User: The target is a putative cupin domain-containing protein from leotiomyceta, and the binder is a 94-residue miniprotein. Structures and binding effects alike are computed here; none has been measured.
Target sequence: MGSAENQREVPRLEQPPTTGGSYVIPQLEGEVISIPGSKSVFRILTSAVQTDDTISVFSSGGALADAPGFHHHNEAHDVFIVTKGFVKLWNGDKCKIMGPGDFAYVPPGIIHNPQLLGPSTETFGLITPASWIDFFRHVSEPYGGIHYPESDDRNLAALLIPKVMAAKGRFDVHFHPHHVGAPVSEWDADDETLPDGCSPYYLRANKGPRWLLGGVLGALLLMLLL
Starting binder sequence: SLFFYVLFLLFASDEDGMTKEDVLFVVKKVLENPKELDSVLDLLRETKKLGYIQSADFLALIRILEYIKENNANPSEEELEKMYEKYFKEEEKK
The first design carries Phe4His/Leu10Pro/Asp22Ile. What do those three binder residues do before the change?

Reply: Phe4 and Leu10 sit on helix 1. Phe4 packs against the target's Ile35, Gly37, Ser38 and Leu160, while Leu10 packs on Met165 and its backbone hydrogen-bonds to Lys168. Asp22, on helix 2, hydrogen-bonds to His178.

Together the edits are predicted to diminish binding strongly, so the starting design remains the working design. His4 swaps its packing for a hydrogen bond to Asp66, Pro10 keeps Met165 but loses the backbone bond, and Ile22 only packs on His178. A likely reason is that polar or mismatched contacts replace good ones, though the three effects can't be separated.

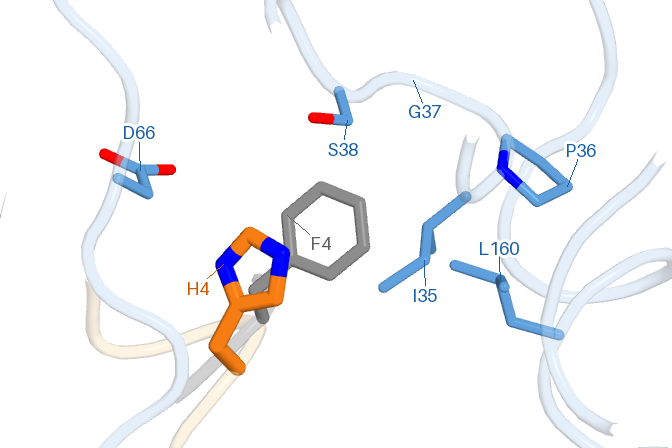
Phe4His, with the old side chain in gray, the new one in orange and the target's Ile35, Pro36, Gly37, Ser38, Asp66 and Leu160 in blue. Only one of the repeated predictions is pictured each time, with dashes for its possible hydrogen bonds; the text follows the consensus of the predictions, so the two can differ.

User: Next, from the same starting design, comes Ser1Asp/Leu9Asn/Leu43Phe. What is at stake?

Reply: Ser1, in the loop before helix 1, makes a backbone hydrogen bond to the target's Asp66. Leu9 on helix 1 packs against Pro177, and Leu43 on helix 3 packs against Ala157 and Ile161.

This design, too, is expected to reduce affinity by a large margin, and it is set aside. The model doesn't place the altered complex reliably enough to read new contacts. Asn9 is polar where Leu9 met a proline, and Asp1 brings a negative charge close to Asp66; either could hurt, but nothing here singles out one edit.

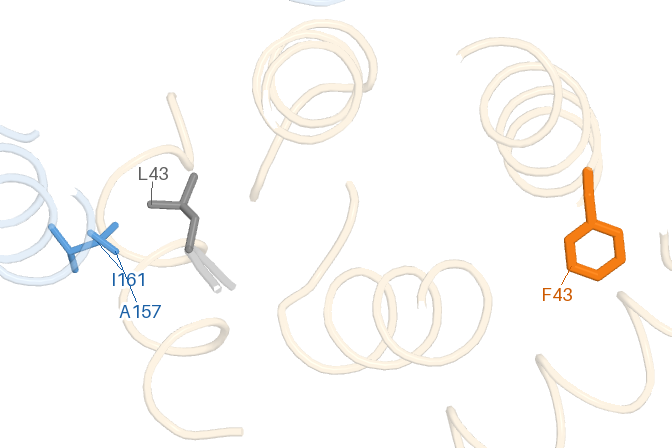
Leu43Phe, laid onto the earlier design's pose, beside the target's Ala157 and Ile161.

User: What about Phe3Leu alone? Both side chains are hydrophobic.

Reply: Phe3 is near the start of helix 1, where it packs on the target's Leu156, Ala157 and Leu160. Leucine keeps the greasy character but is smaller and has no aromatic ring.

The edit is predicted to bind worse, so Phe3 stays. Leu3 reaches only Leu156. The smaller side chain probably covers too little of this hydrophobic patch.

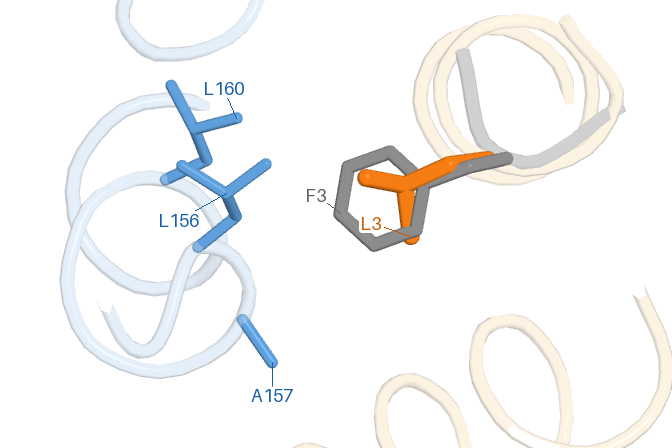
Phe3Leu beside the target's Leu156, Ala157 and Leu160.

User: Then Phe4Ile, also a single edit. Does a branched aliphatic side chain do the job of Phe4, which touches Ile35, Gly37, Ser38 and Leu160?

Reply: It is predicted to diminish binding, and the working design keeps Phe4. Ile4 loses all four of those contacts and makes only a marginal one with the target's Asp66. Isoleucine is hydrophobic but shorter than phenylalanine, so reach and size seem to matter here as well as greasiness.

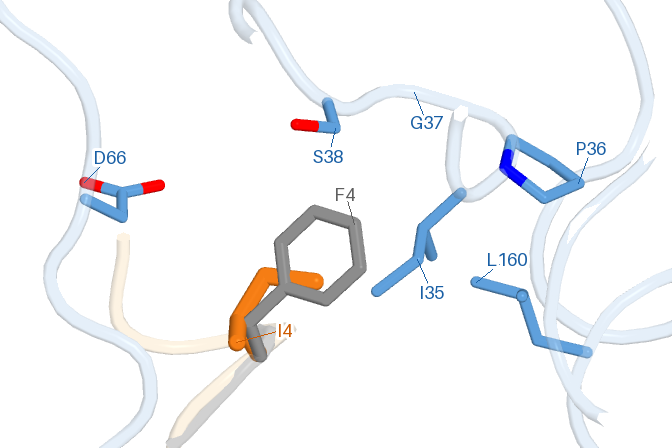
Phe4Ile beside the target's Ile35, Pro36, Gly37, Ser38, Asp66 and Leu160.

User: Moving to helix 2, Glu21Ile replaces a charged residue that packs on the target's His178. Does that matter?

Reply: Binding is predicted to be about unchanged, and Glu21 is retained. Ile21 has only a slight contact with His178. The position seems to contribute little, since weakening its one contact costs nothing noticeable.

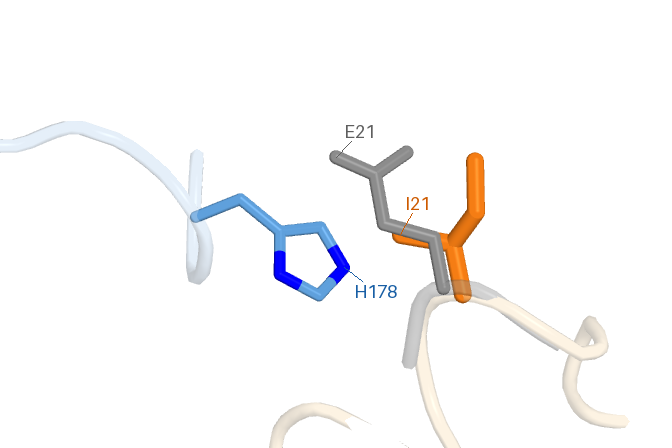
Glu21Ile beside the target's His178.

User: Back on helix 1, Leu10Arg puts a long, positively charged side chain where leucine packs on Met165 and the backbone bonds to Lys168. What happens?

Reply: The edit is expected to reduce affinity greatly, and it isn't carried forward. No trustworthy placement emerges for Arg10, so its contacts can't be described. The likely problem is a positive charge placed among hydrophobic residues and close to the target's own Lys168.

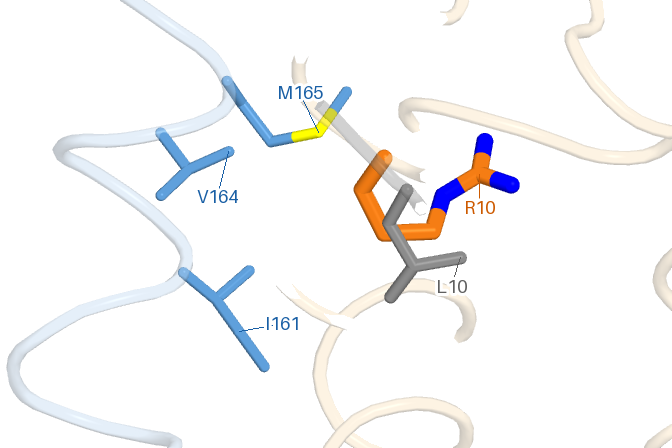
Leu10Arg beside the target's Ile161, Val164 and Met165.

User: Leu50Arg makes the same kind of swap on helix 3. Leu50 packs on the target's Ile161 and Pro162. Is the result the same?

Reply: No, this design is predicted to bind better, and it becomes the working design. Arg50 still packs on Pro162 but gives up Ile161, which the binder's Glu46 now touches instead. The contact changes are too small to explain the gain firmly. Perhaps this spot, unlike position 10, leaves room for a charged end to stay in water.

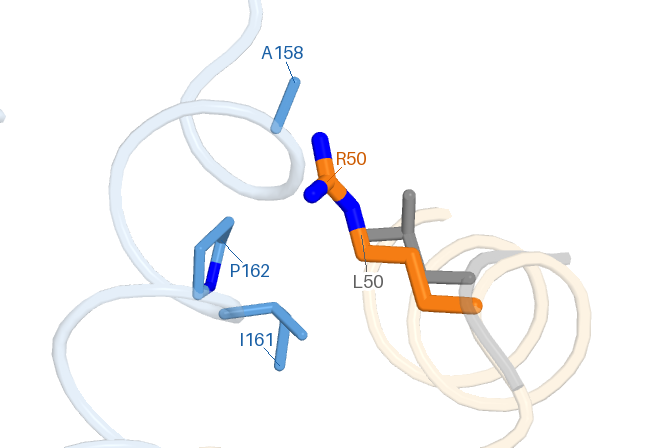
Leu50Arg beside the target's Ala158, Ile161 and Pro162.

User: With Arg50 in place, Glu21Lys reverses the charge at position 21. In this working design Glu21 makes only slight contact with His178. Does the reversal help?

Reply: It is predicted to make no real difference, so Glu21 stays. Lys21 does pack on the target's His178, yet the extra contact brings no visible benefit. Neither the sign of the charge nor the amount of contact seems to count for much here.

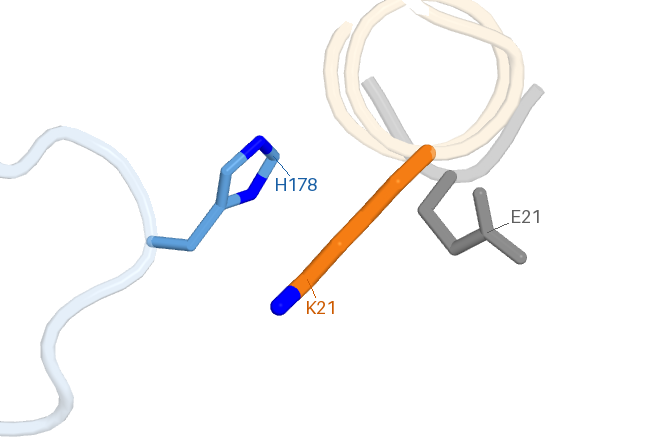
Glu21Lys beside the target's His178.

User: Ser13Leu falls in the loop just after helix 1. Ser13 holds the target's Lys168 by a backbone hydrogen bond. Could a side chain change matter?

Reply: It is predicted to boost binding, and Leu13 is carried forward. The backbone bond to Lys168 survives, as it can with either side chain. Leu13's own side chain shows no new contact, but its neighbors do: Leu10 packs on Met165, and Ala12 packs on Phe175. The gain may therefore come through a small shift in the surrounding segment, which is a tentative reading.

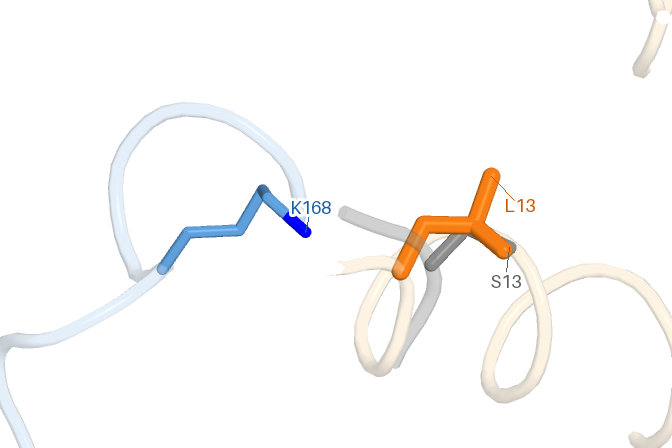
Ser13Leu beside the target's Lys168.

User: Now Tyr5Gln/Phe11Met/Lys82Glu, on top of Arg50 and Leu13. What do the old residues touch?

Reply: Tyr5, on helix 1, hydrogen-bonds through its side chain to the backbone of the target's Pro177 and packs on that residue. Phe11, also on helix 1, packs on Phe135, Val164, Ala167, Lys168, Val173 and Phe175, with a backbone hydrogen bond to Lys168. Lys82, on helix 5, has no steady contact with the target.

The trio is expected to enhance affinity, and all three edits join the working design. Gln5 keeps the hydrogen bond to Pro177. Met11 keeps its backbone bond and its packing on Phe135, Val164, Ala167 and Phe175, but leaves Lys168 and Val173. Glu82 still touches nothing steadily. Elsewhere some contacts appear and others vanish, so the contacts don't explain the gain, and it can't be credited to any one edit. Methionine is at least flexible and hydrophobic enough to suit this pocket.

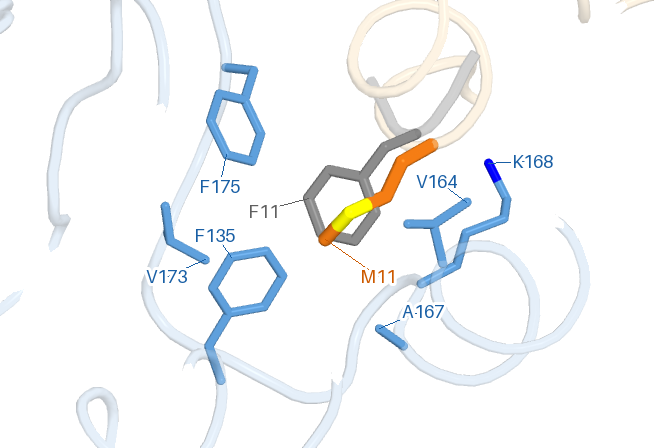
Phe11Met beside the target's Phe135, Val164, Ala167, Lys168, Val173 and Phe175.

User: Glu21Asp keeps the negative charge but shortens the side chain that packs on His178. Any effect?

Reply: Affinity is predicted to hold steady, and Glu21 is kept. Asp21 has only a faint contact with the target's His178, as expected from a shorter side chain, and the loss again seems to cost little.

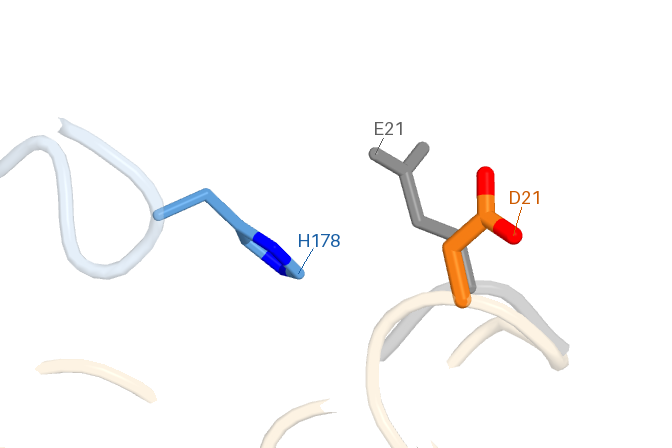
Glu21Asp beside the target's His178.

User: Phe25Leu/Asp42Glu/Leu43Phe changes helices 2 and 3 together. What do those positions do first?

Reply: Phe25 packs on the target's Pro177 and His178, Asp42 lightly touches Ala157, and Leu43 packs on Ala157 and Ile161.

The combination is predicted to bind much worse, and the working design is unchanged. Leu25 and Phe43 keep their partners, while Glu42 loses its slight contact. Nearby, Glu46 leaves Ala158 and Tyr52 leaves Pro162. Those losses look modest beside so large a drop. A bulkier Phe43 may disturb the fit of helix 3, but the edits were not separated.

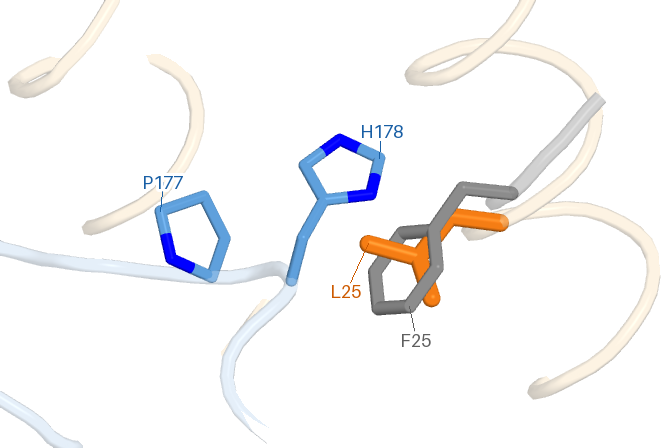
Phe25Leu beside the target's Pro177 and His178.

User: And Glu21Ser, which removes the charge and most of the length from the residue packing on His178?

Reply: The prediction is again essentially no change, and Glu21 remains. Ser21 makes only a slight contact with the target's His178. A small, neutral side chain appears to be tolerated as well as a long or charged one.

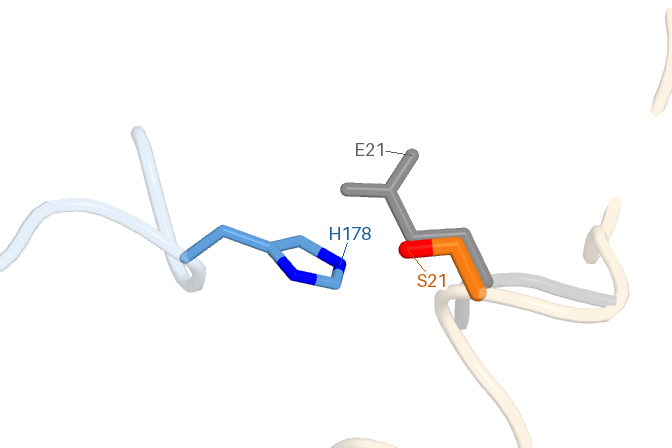
Glu21Ser beside the target's His178.

User: Leu13Asp puts a negative charge near the target's Lys168, which Leu13 holds by its backbone. Does the opposite charge help?

Reply: It doesn't: the edit is predicted to bind worse, and Leu13 stays. Asp13 has just a marginal contact with Lys168, and the backbone hydrogen bonds from both position 13 and Met11 to that lysine disappear. Losing them plausibly outweighs any attraction between the charges.

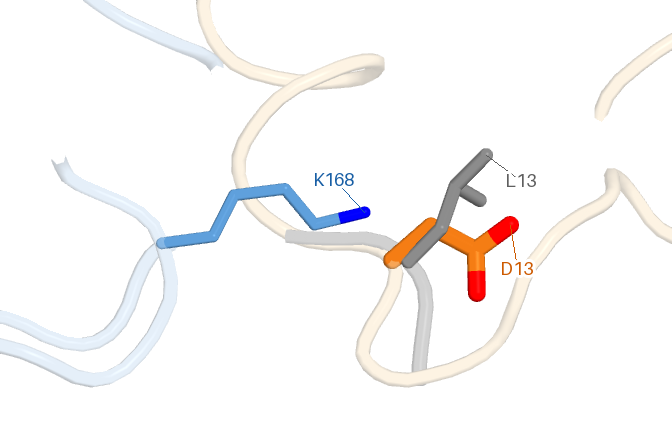
Leu13Asp beside the target's Lys168.

User: Ala12Trp, at the end of helix 1, replaces a tiny side chain that lightly touches Lys168 and Phe175 with a very large one. Is more contact better?

Reply: Not here. The edit is predicted to diminish binding severely, and Ala12 is kept. Trp12 does pack on the target's Val164, Lys168 and Phe175, but Met11 loses its packing on Phe175. The likely reason is crowding, with the large ring system displacing a neighbor that already fits.

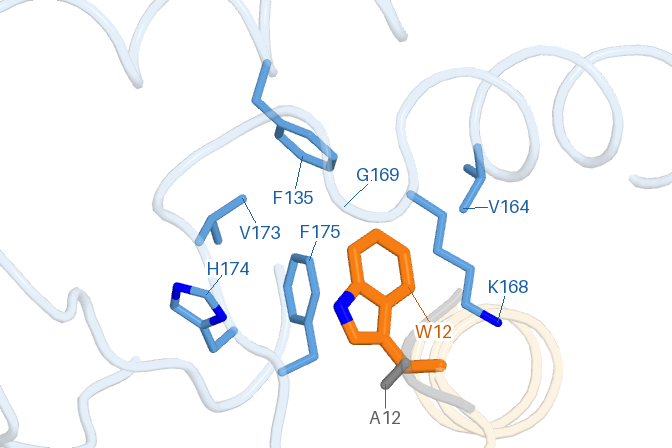
Ala12Trp beside the target's Phe135, Val164, Lys168, Gly169, Val173, His174 and Phe175.

User: Which design comes out best overall?

Reply: The working design with Tyr5Gln, Phe11Met, Ser13Leu, Leu50Arg and Lys82Glu, which is predicted to bind far better than the starting one.
Best binder sequence: SLFFQVLFLLMALDEDGMTKEDVLFVVKKVLENPKELDSVLDLLRETKKRGYIQSADFLALIRILEYIKENNANPSEEELEEMYEKYFKEEEKK

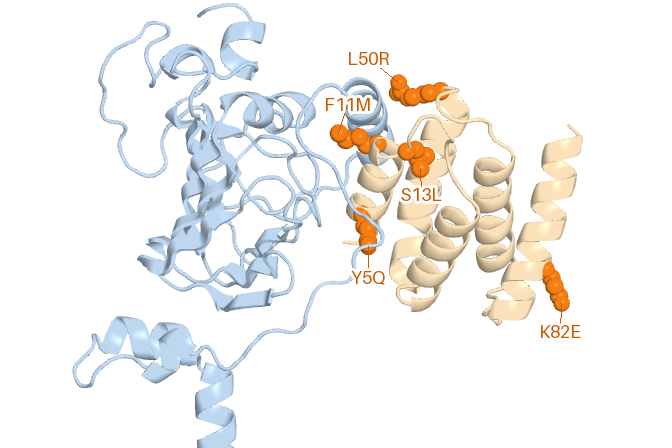
The whole complex, with the target in pale blue, the binder in pale orange and the side chains that differ from the start as orange spheres.

User: So what does this target want from a binder?

Reply: The predictions favor a hydrophobic helix 1 that fits closely. Positions 3 and 4 want phenylalanine: leucine at 3 and isoleucine at 4 each weaken predicted binding, and histidine at 4 appears in a much weaker combination. Position 10 wants leucine, and a positive charge there should be avoided. Position 11 accepts a large, hydrophobic side chain, either phenylalanine or methionine, while position 12 should stay small. Position 5 suits a side chain that can hydrogen-bond to Pro177's backbone, as both tyrosine and glutamine do.

At position 13, leucine is favored over both serine and aspartate, and the backbone bonds to Lys168 look worth protecting. On helix 3, arginine is favored over leucine at position 50, so a charge can work there. Leucine is the safer choice at position 43, because phenylalanine appears in two much weaker combinations, though neither isolates it. The same doubt covers Leu9, Asp22 and Phe25, whose replacements were tested only in groups. Position 21 is permissive: isoleucine, lysine, aspartate and serine all leave predicted binding about where glutamate does, so effort is better spent elsewhere.